Reading mutations at a toxin–nanobody interface, round by round

The target is a bacterial toxin of the RelE/ParE family, from a type II toxin-antitoxin system, with the sequence MYKVPASQADKIVRILARLNEAMTVQDMALPGYKLHPLKGNLAGCWSVTVSGNWRIIFRFEMGMAYDVDLIDYH
The starting binder is a nanobody, numbered here sequentially along its chain: QVQLQESGGGLVQAGGSLRLSCAASGRTSGVKDYAWFRQTPGKEREFVAAIGSSGSIRLYADSVKGRLTISRGNAKNTVSLQMNVLKPDDTAVYYCAAFEFVGDPVLEYWGQGTQVTVSS

This is the structural model for those sequences.
Amino acid sequence: MYKVPASQADKIVRILARLNEAMTVQDMALPGYKLHPLKGNLAGCWSVTVSGNWRIIFRFEMGMAYDVDLIDYH
Amino acid sequence: QVQLQESGGGLVQAGGSLRLSCAASGRTSGVKDYAWFRQTPGKEREFVAAIGSSGSIRLYADSVKGRLTISRGNAKNTVSLQMNVLKPDDTAVYYCAAFEFVGDPVLEYWGQGTQVTVSS
Repeated sequence: MYKVPASQADKIVRILARLNEAMTVQDMALPGYKLHPLKGNLAGCWSVTVSGNWRIIFRFEMGMAYDVDLIDYH
Repeated sequence: QVQLQESGGGLVQAGGSLRLSCAASGRTSGVKDYAWFRQTPGKEREFVAAIGSSGSIRLYADSVKGRLTISRGNAKNTVSLQMNVLKPDDTAVYYCAAFEFVGDPVLEYWGQGTQVTVSS
């Protein structure tokens, strides 16, 4: 069972706030976020780390993030 | 400084739908993000969904993806959670949360909760 407890809310909302204001994908290149592009079926997406088990993935074009998803890294 | 009031909870049959609302009042200008959490007795609150300041960036827990939809009104400080294809496991108290960015600390505000009960 992989549930996100309320204690992780701060990281999630900080990432969302940053994504909403980002002008380029590199604005997401903060320490600890481990920003990197994804490959394969998810080529064109980027990943940032919420915690050791959780990632936020997204696409970024024309100054806007879209297709944002919270996924379990297990 | 921010007060949250949830509404829309109730009793519904499995497979049914509910729409929860959360009204924010007070000094809301610094609030960037809203979220829904839920809690069953004896367990810690768990994340359900979050929505960013523009309303276009939305996140969901795996257990609710495809069934629940978070949204917010532009001119109103109102956040909604549309709940479809409800399951008994969705039975919980649902809490609205607001997050204010005021420099270093992120301030968290929580509503009192609204009960959702899904009968089999």
Every structure, contact and binding outcome below is computed from modelled complexes of the two proteins, and none has been measured.

Round 1 makes a single mutation, valine 106 to leucine, in the long third binding loop (CDR3). In the starting design, Val106 rests against the toxin's Arg14. Due to this mutation, the interaction is predicted to be reinforced, and leucine 106 enters the running best. Leu106 now lies against the toxin's Asp10 and Val13 instead of Arg14. A likely reason is that leucine's larger greasy side chain makes better use of Val13.

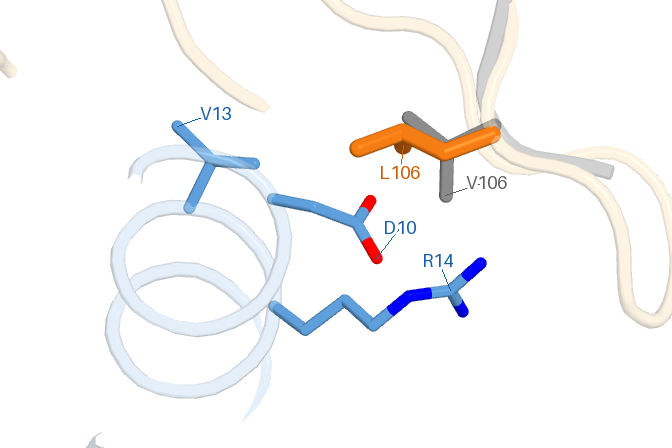
Valine 106 to leucine in close-up, with the old side chain gray, the new one orange, and the toxin's Asp10, Val13 and Arg14 blue. Here and below, any dashes link polar atoms that lie close in one sampled model; the text follows the consensus of the predictions, so the two can differ.

Round 2 turns to the second binding loop (CDR2) with isoleucine 57 to phenylalanine. Ile57 sits among the toxin's Leu16, Leu19, Asn20 and Val68, a mostly greasy patch. In the presence of phenylalanine 57, binding to the target appears severely diminished in the prediction, so the running best keeps isoleucine. The model finds no reliable placement for this variant, which leaves no new contacts to read. Perhaps the bulkier aromatic ring is too large for the space that isoleucine fills.

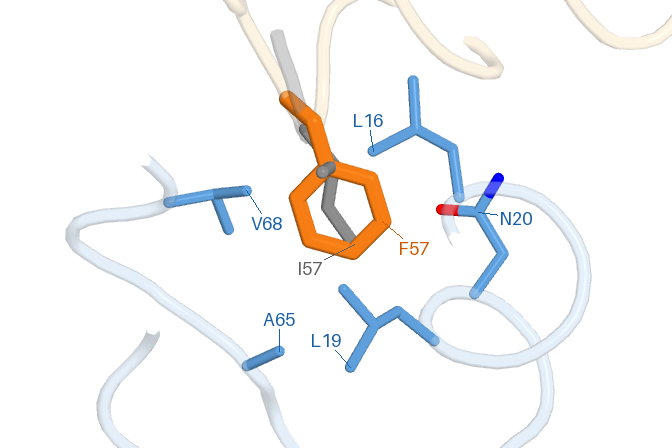
Isoleucine 57 to phenylalanine, shown with the toxin's Leu16, Leu19, Asn20, Ala65 and Val68.

Round 3 changes glycine 52 to arginine, also in CDR2. Gly52 has no side chain beyond a hydrogen and only grazes the toxin's Leu16. Taken alone, the arginine 52 variant may well bind the target far less tightly than the running best, according to the model, and glycine stays. Again the complex has no dependable arrangement. The likely problem is a long, charged side chain placed where there was almost nothing, next to a greasy leucine.

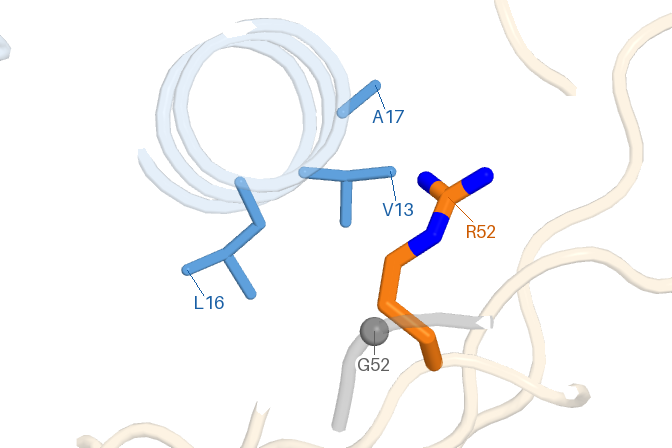
Glycine 52 to arginine, shown with the toxin's Val13, Leu16 and Ala17.

Round 4 pairs glycine 52 to isoleucine with leucine 106 to valine. Before the change, Gly52 grazes the toxin's Leu16, while Leu106 lies against its Asp10 and Val13. Probably, the pair leaves the binder binding the target far less tightly, by the model's estimate, and neither mutation is kept. No trustworthy pose emerges, so there are no contacts to explain the drop. Since the two mutations came together, the blame cannot be divided between them.

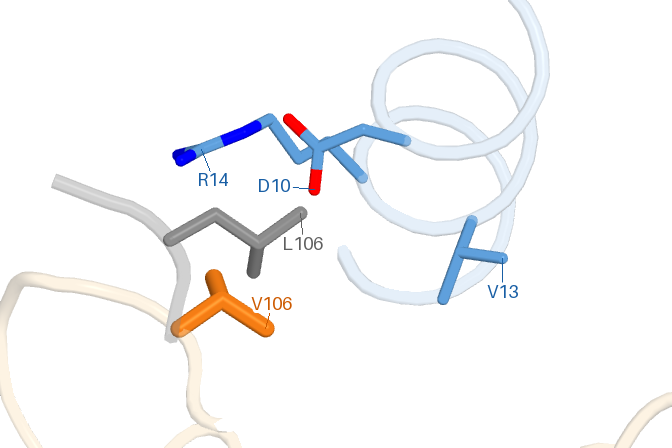
Leucine 106 to valine, shown with the toxin's Asp10, Val13 and Arg14.

Round 5 combines aspartate 33 to glutamate, in the first binding loop (CDR1), with glycine 52 to valine. Asp33 lies against the toxin's Val13, Leu16 and Ala17; Gly52 still only grazes Leu16. Due to these two mutations, the interaction is predicted to be reinforced, and both join the running best. Glu33 keeps its neighbours and adds a hydrogen bond from its side chain to the backbone of the toxin's Ala17, while Val52 now rests against Asn20. Elsewhere, Asp104 gains a salt bridge with the toxin's Arg14, but Lys32 loses its own with Glu21. Glutamate's extra reach may help, though the two mutations cannot be credited separately.

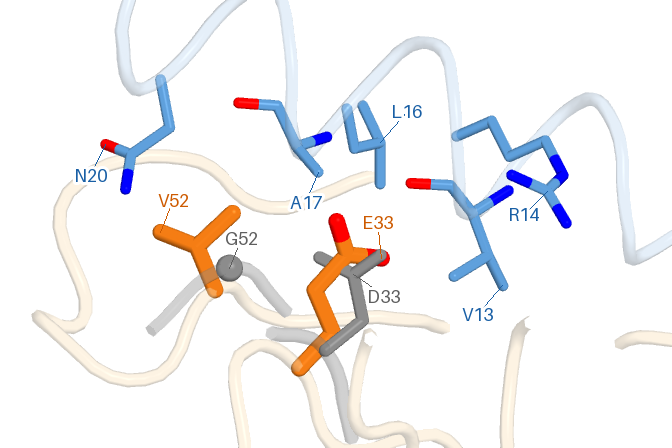
Aspartate 33 to glutamate and glycine 52 to valine, shown with the toxin's Val13, Arg14, Leu16, Ala17 and Asn20.

Round 6 returns to CDR3 with phenylalanine 101 to tyrosine and leucine 106 to phenylalanine. Phe101 lies against the toxin's Val13, Arg14 and Ala17, and Leu106 against its Asp10 and Val13. In the presence of both mutations, binding to the target appears greatly diminished in the prediction, and the running best is unchanged. Tyr101 keeps only Ala17, whereas Phe106 holds Asp10 and Val13 and adds Arg14. A hydrogen bond from the backbone of Asp104 to Arg14 also disappears. The larger ring at 106 may be crowding its neighbours, but the pairing leaves that unproven.

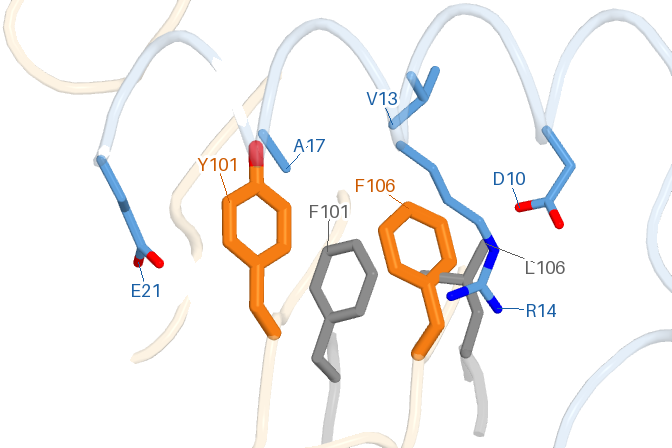
Phenylalanine 101 to tyrosine and leucine 106 to phenylalanine, shown with the toxin's Asp10, Val13, Arg14, Ala17 and Glu21.

Round 7 makes three mutations: serine 56 to asparagine, phenylalanine 101 to histidine, and leucine 106 to valine. Ser56 hydrogen-bonds to the toxin's Asn20; Phe101 covers Val13, Arg14 and Ala17; Leu106 touches Asp10 and Val13. Taken together, the triple variant may well bind the target more tightly than the running best, on the model's evidence, and it becomes the running best. Curiously, Asn56 and His101 make only light contact, and Val106 is back against Arg14. Lys32 regains its salt bridge with the toxin's Glu21, and Phe99 reaches Ala9 again, while Glu33 loses its hydrogen bond to Ala17. The recovered charge pair may contribute, but no single mutation can be given the credit.

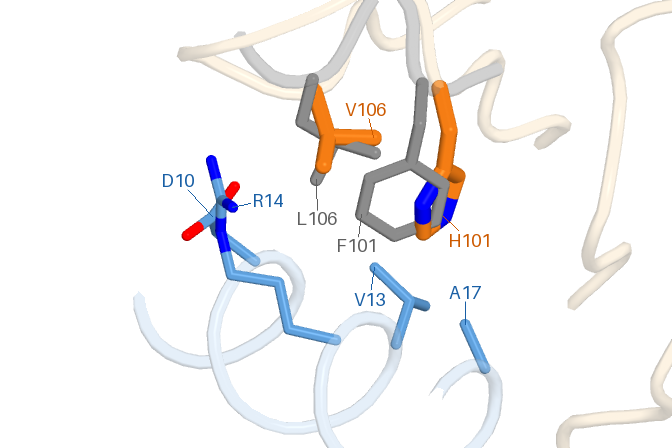
Phenylalanine 101 to histidine and leucine 106 to valine, shown with the toxin's Asp10, Val13, Arg14 and Ala17.

Round 8 tests aspartate 104 to asparagine by itself. Asp104, in CDR3, forms a salt bridge with the toxin's Arg14. Probably, asparagine 104 leaves the binder binding the target about as tightly, in the model's view, so the running best keeps aspartate. Asn104 is merely near Asp10 and Arg14, and the salt bridge is gone. In exchange, His101 settles against Val13 and Arg14, and the backbone of Gly103 hydrogen-bonds to Arg14. These gains may offset the lost charge pair.

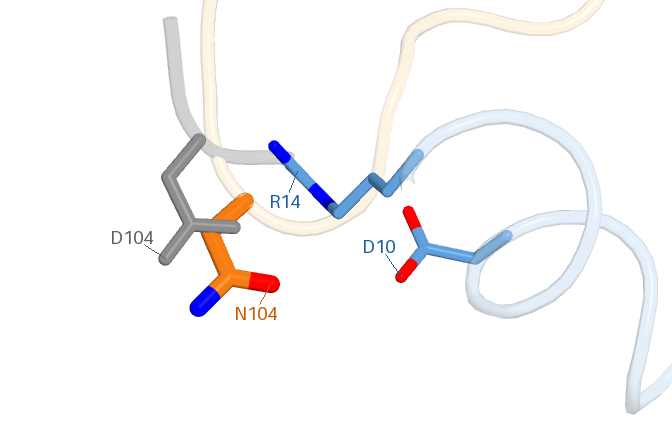
Aspartate 104 to asparagine, shown with the toxin's Asp10 and Arg14.

Round 9 moves one residue along, with proline 105 to lysine. Pro105 comes close to the toxin's Arg14 without settling against it. Due to this mutation, the interaction is predicted to be reinforced, and lysine 105 is carried forward. Yet Lys105 makes no more of Arg14 than proline did, and the salt bridge between Asp104 and Arg14 is lost. The contacts do not explain the gain, particularly as lysine and arginine carry the same charge.

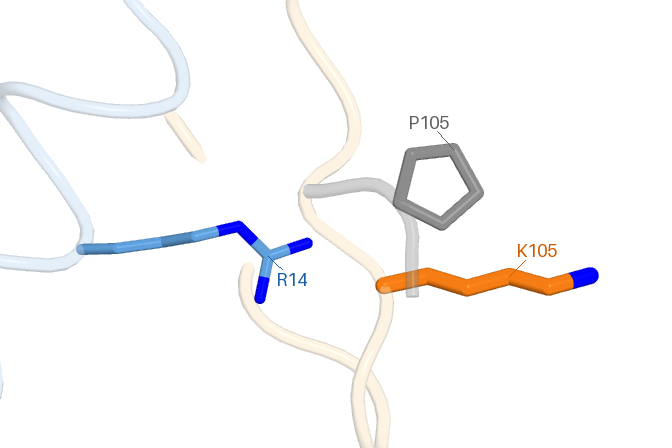
Proline 105 to lysine, shown with the toxin's Arg14.

Round 10 brings together leucine 59 to proline, phenylalanine 99 to leucine, and lysine 105 to arginine. Leu59, in CDR2, is buried among the toxin's Leu16, Ile56, Val68, Asp69 and Leu70. Phe99 lies against Ala9 and Val13, and Lys105 is near Arg14. In the presence of all three, binding to the target appears severely diminished in the prediction, and none is kept. The model offers no firm pose. Proline's rigid, smaller side chain is a plausible weakness at 59, but the other two changes may share the cost.

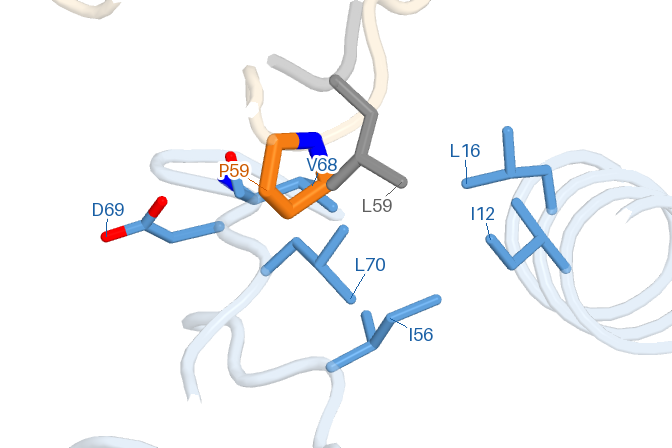
Leucine 59 to proline, with the variant laid onto the earlier design's pose and the toxin's Ile12, Leu16, Ile56, Val68, Asp69 and Leu70 drawn.

Round 11 also makes three mutations: isoleucine 57 to tyrosine, leucine 59 to serine, and valine 106 to tyrosine. Ile57 touches the toxin's Leu19, Asn20 and Val68; Leu59 fills its greasy pocket; Val106 rests against Arg14. Taken together, this variant may well bind the target far less tightly than the running best, as modelled, and the running best stands. No settled complex is found. Serine is small and polar where leucine met mostly greasy residues, a likely part of the trouble, though the tyrosines cannot be cleared.

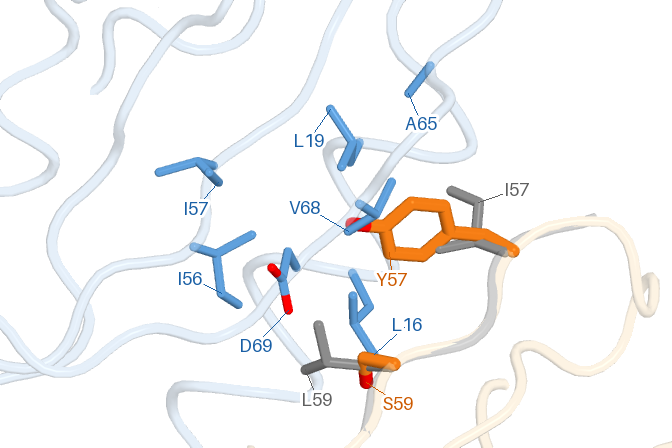
Isoleucine 57 to tyrosine and leucine 59 to serine, with the variant laid onto the earlier design's pose and the toxin's Leu16, Leu19, Ile56, Ile57, Ala65, Val68 and Asp69 drawn.

Round 12 pairs phenylalanine 99 to tryptophan with aspartate 104 to threonine. Phe99 lies against the toxin's Ala9 and Val13, while the backbone of Asp104 hydrogen-bonds to Arg14. Probably, the pair leaves the binder binding the target less tightly, by the model's reckoning, and the running best is retained. Trp99 still meets Ala9 and Val13, but Thr104 has no lasting contact with the toxin. The lost hydrogen bond to Arg14 may matter, although tryptophan's extra bulk could also be costly.

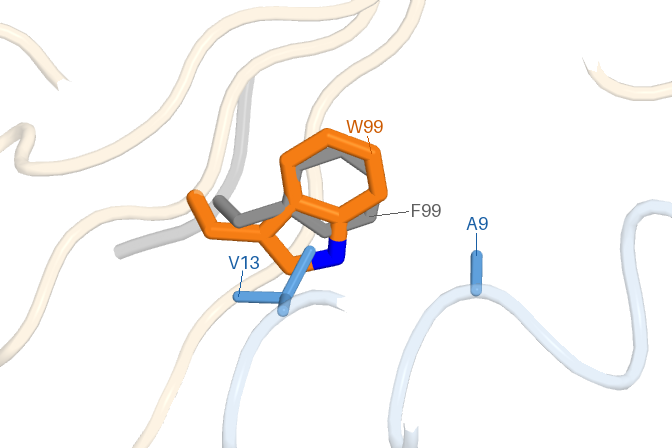
Phenylalanine 99 to tryptophan, shown with the toxin's Ala9 and Val13.

Round 13 combines leucine 59 to tyrosine, phenylalanine 99 to isoleucine, and valine 106 to leucine. The old residues hold their places: Leu59 in its pocket, Phe99 on the toxin's Ala9 and Val13, Val106 on Arg14. Due to these mutations, the interaction is predicted to be badly undermined, and all three are dropped. There is no convincing pose to inspect. Tyrosine is larger than leucine and brings a polar group, which may suit the pocket poorly, but the three effects cannot be separated.

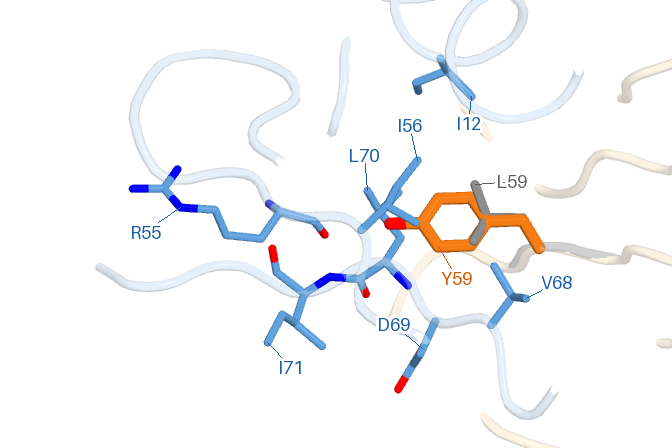
Leucine 59 to tyrosine, with the variant laid onto the earlier design's pose and the toxin's Ile12, Arg55, Ile56, Val68, Asp69, Leu70 and Ile71 drawn.

Round 14 joins glutamate 33 to proline, alanine 50 to glutamine, and leucine 59 to proline. Glu33 touches the toxin's Val13, Ala50 only skims Leu16, and Leu59 occupies its pocket. In the presence of this trio, binding to the target appears drastically diminished in the prediction, and the running best does not move. Once more, the model cannot place the binder with confidence. Losing leucine's greasy bulk at 59 is a reasonable suspect, but not the only one.

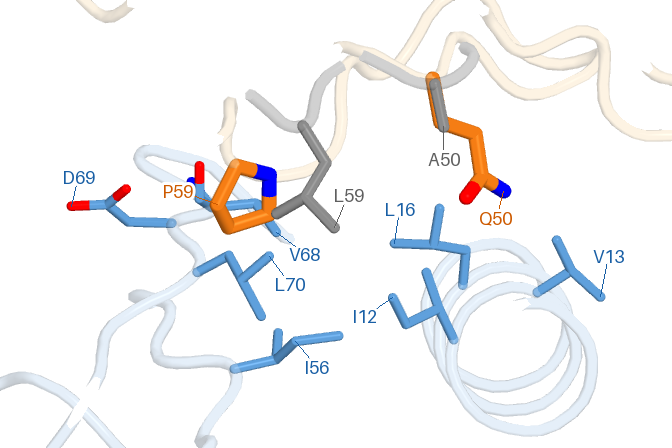
Alanine 50 to glutamine and leucine 59 to proline, with the variant laid onto the earlier design's pose and the toxin's Ile12, Val13, Leu16, Ile56, Val68, Asp69 and Leu70 drawn.

Round 15 changes position 59 alone, leucine to isoleucine. Leu59 contacts the toxin's Leu16, Ile56, Val68, Asp69 and Leu70. Taken alone, the isoleucine 59 variant may well bind the target about as tightly as the running best, the model suggests, so leucine is kept. Ile59 holds every one of those contacts except Ile56. The two side chains are equally greasy and contain the same number of atoms, which probably explains the tolerance.

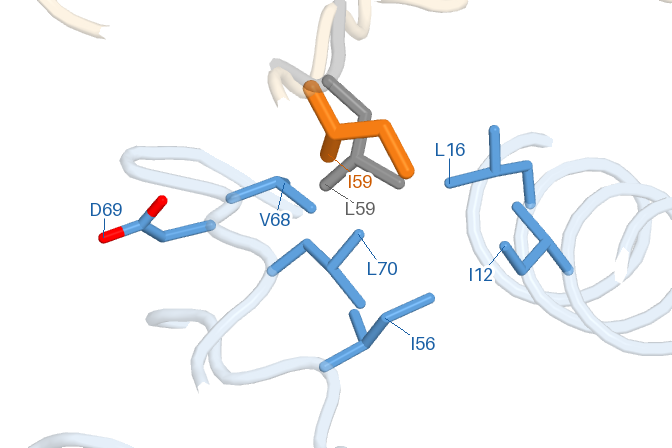
Leucine 59 to isoleucine, shown with the toxin's Ile12, Leu16, Ile56, Val68, Asp69 and Leu70.

Round 16 combines valine 31 to isoleucine, isoleucine 57 to valine, and histidine 101 to phenylalanine. Val31 has no steady contact with the toxin, Ile57 touches Leu19, Asn20 and Val68, and His101 lies lightly near Val13 and Ala17. Probably, the trio leaves the binder binding the target far less tightly, according to the prediction, and the running best is unchanged. Ile31 still makes no contact, Val57 retains only Asn20, and Phe101 spreads over Val13, Arg14 and Ala17. Lys32 loses its salt bridge with Glu21. Valine's shorter side chain may give up useful greasy contact at 57, but the mutations were not separated.

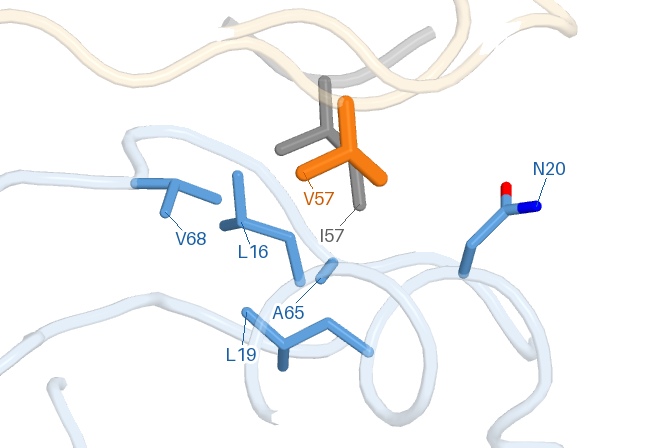
Isoleucine 57 to valine, shown with the toxin's Leu16, Leu19, Asn20, Ala65 and Val68.

The overall best is therefore the design from round 9, predicted to bind far more tightly than the start. It carries glutamate 33, valine 52, asparagine 56, histidine 101 and lysine 105, with valine back at 106: QVQLQESGGGLVQAGGSLRLSCAASGRTSGVKEYAWFRQTPGKEREFVAAIVSSGNIRLYADSVKGRLTISRGNAKNTVSLQMNVLKPDDTAVYYCAAFEHVGDKVLEYWGQGTQVTVSS

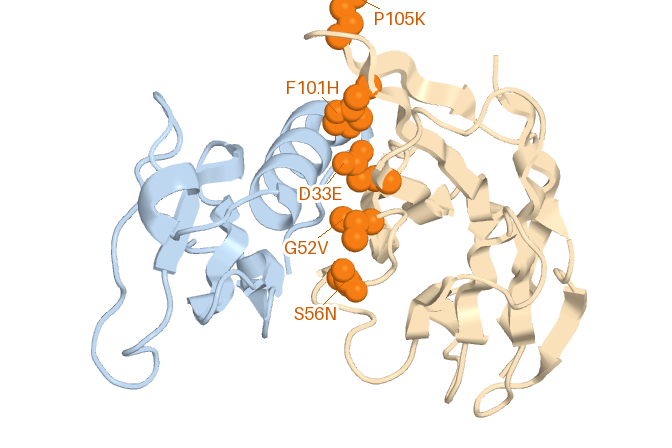
The whole final complex, with the toxin pale blue, the binder pale orange, and the side chains that differ from the start shown as orange spheres.

What does this target want from a binder? The predictions favor a greasy, branched side chain at binder position 59, where leucine and isoleucine serve about equally well; every variant with proline, serine or tyrosine there fares far worse, always alongside other mutations. At 57 they favor isoleucine. Phenylalanine fails there on its own, while tyrosine and valine fail in company.

In CDR3, phenylalanine 99 is the safest choice against the toxin's Ala9 and Val13, since no replacement tried there helps, though none was tested alone. Position 106 suits valine or leucine, with the better one depending on its surroundings; aromatic residues there appear only in losing combinations. Histidine at 101 and lysine at 105 belong to the best design, but their contacts do not show why. Aspartate 104 can become asparagine at little predicted cost, so its charge does not seem essential.

Near the toxin's Leu16, position 52 accepts valine alongside glutamate 33, while arginine is to be avoided. At the edges, charge pairing looks worth preserving: binder Lys32 with the toxin's Glu21, Glu46 with Lys3, and Lys65 with Asp69. None of those three binder residues was mutated, so their value is inferred from the modelled contacts alone.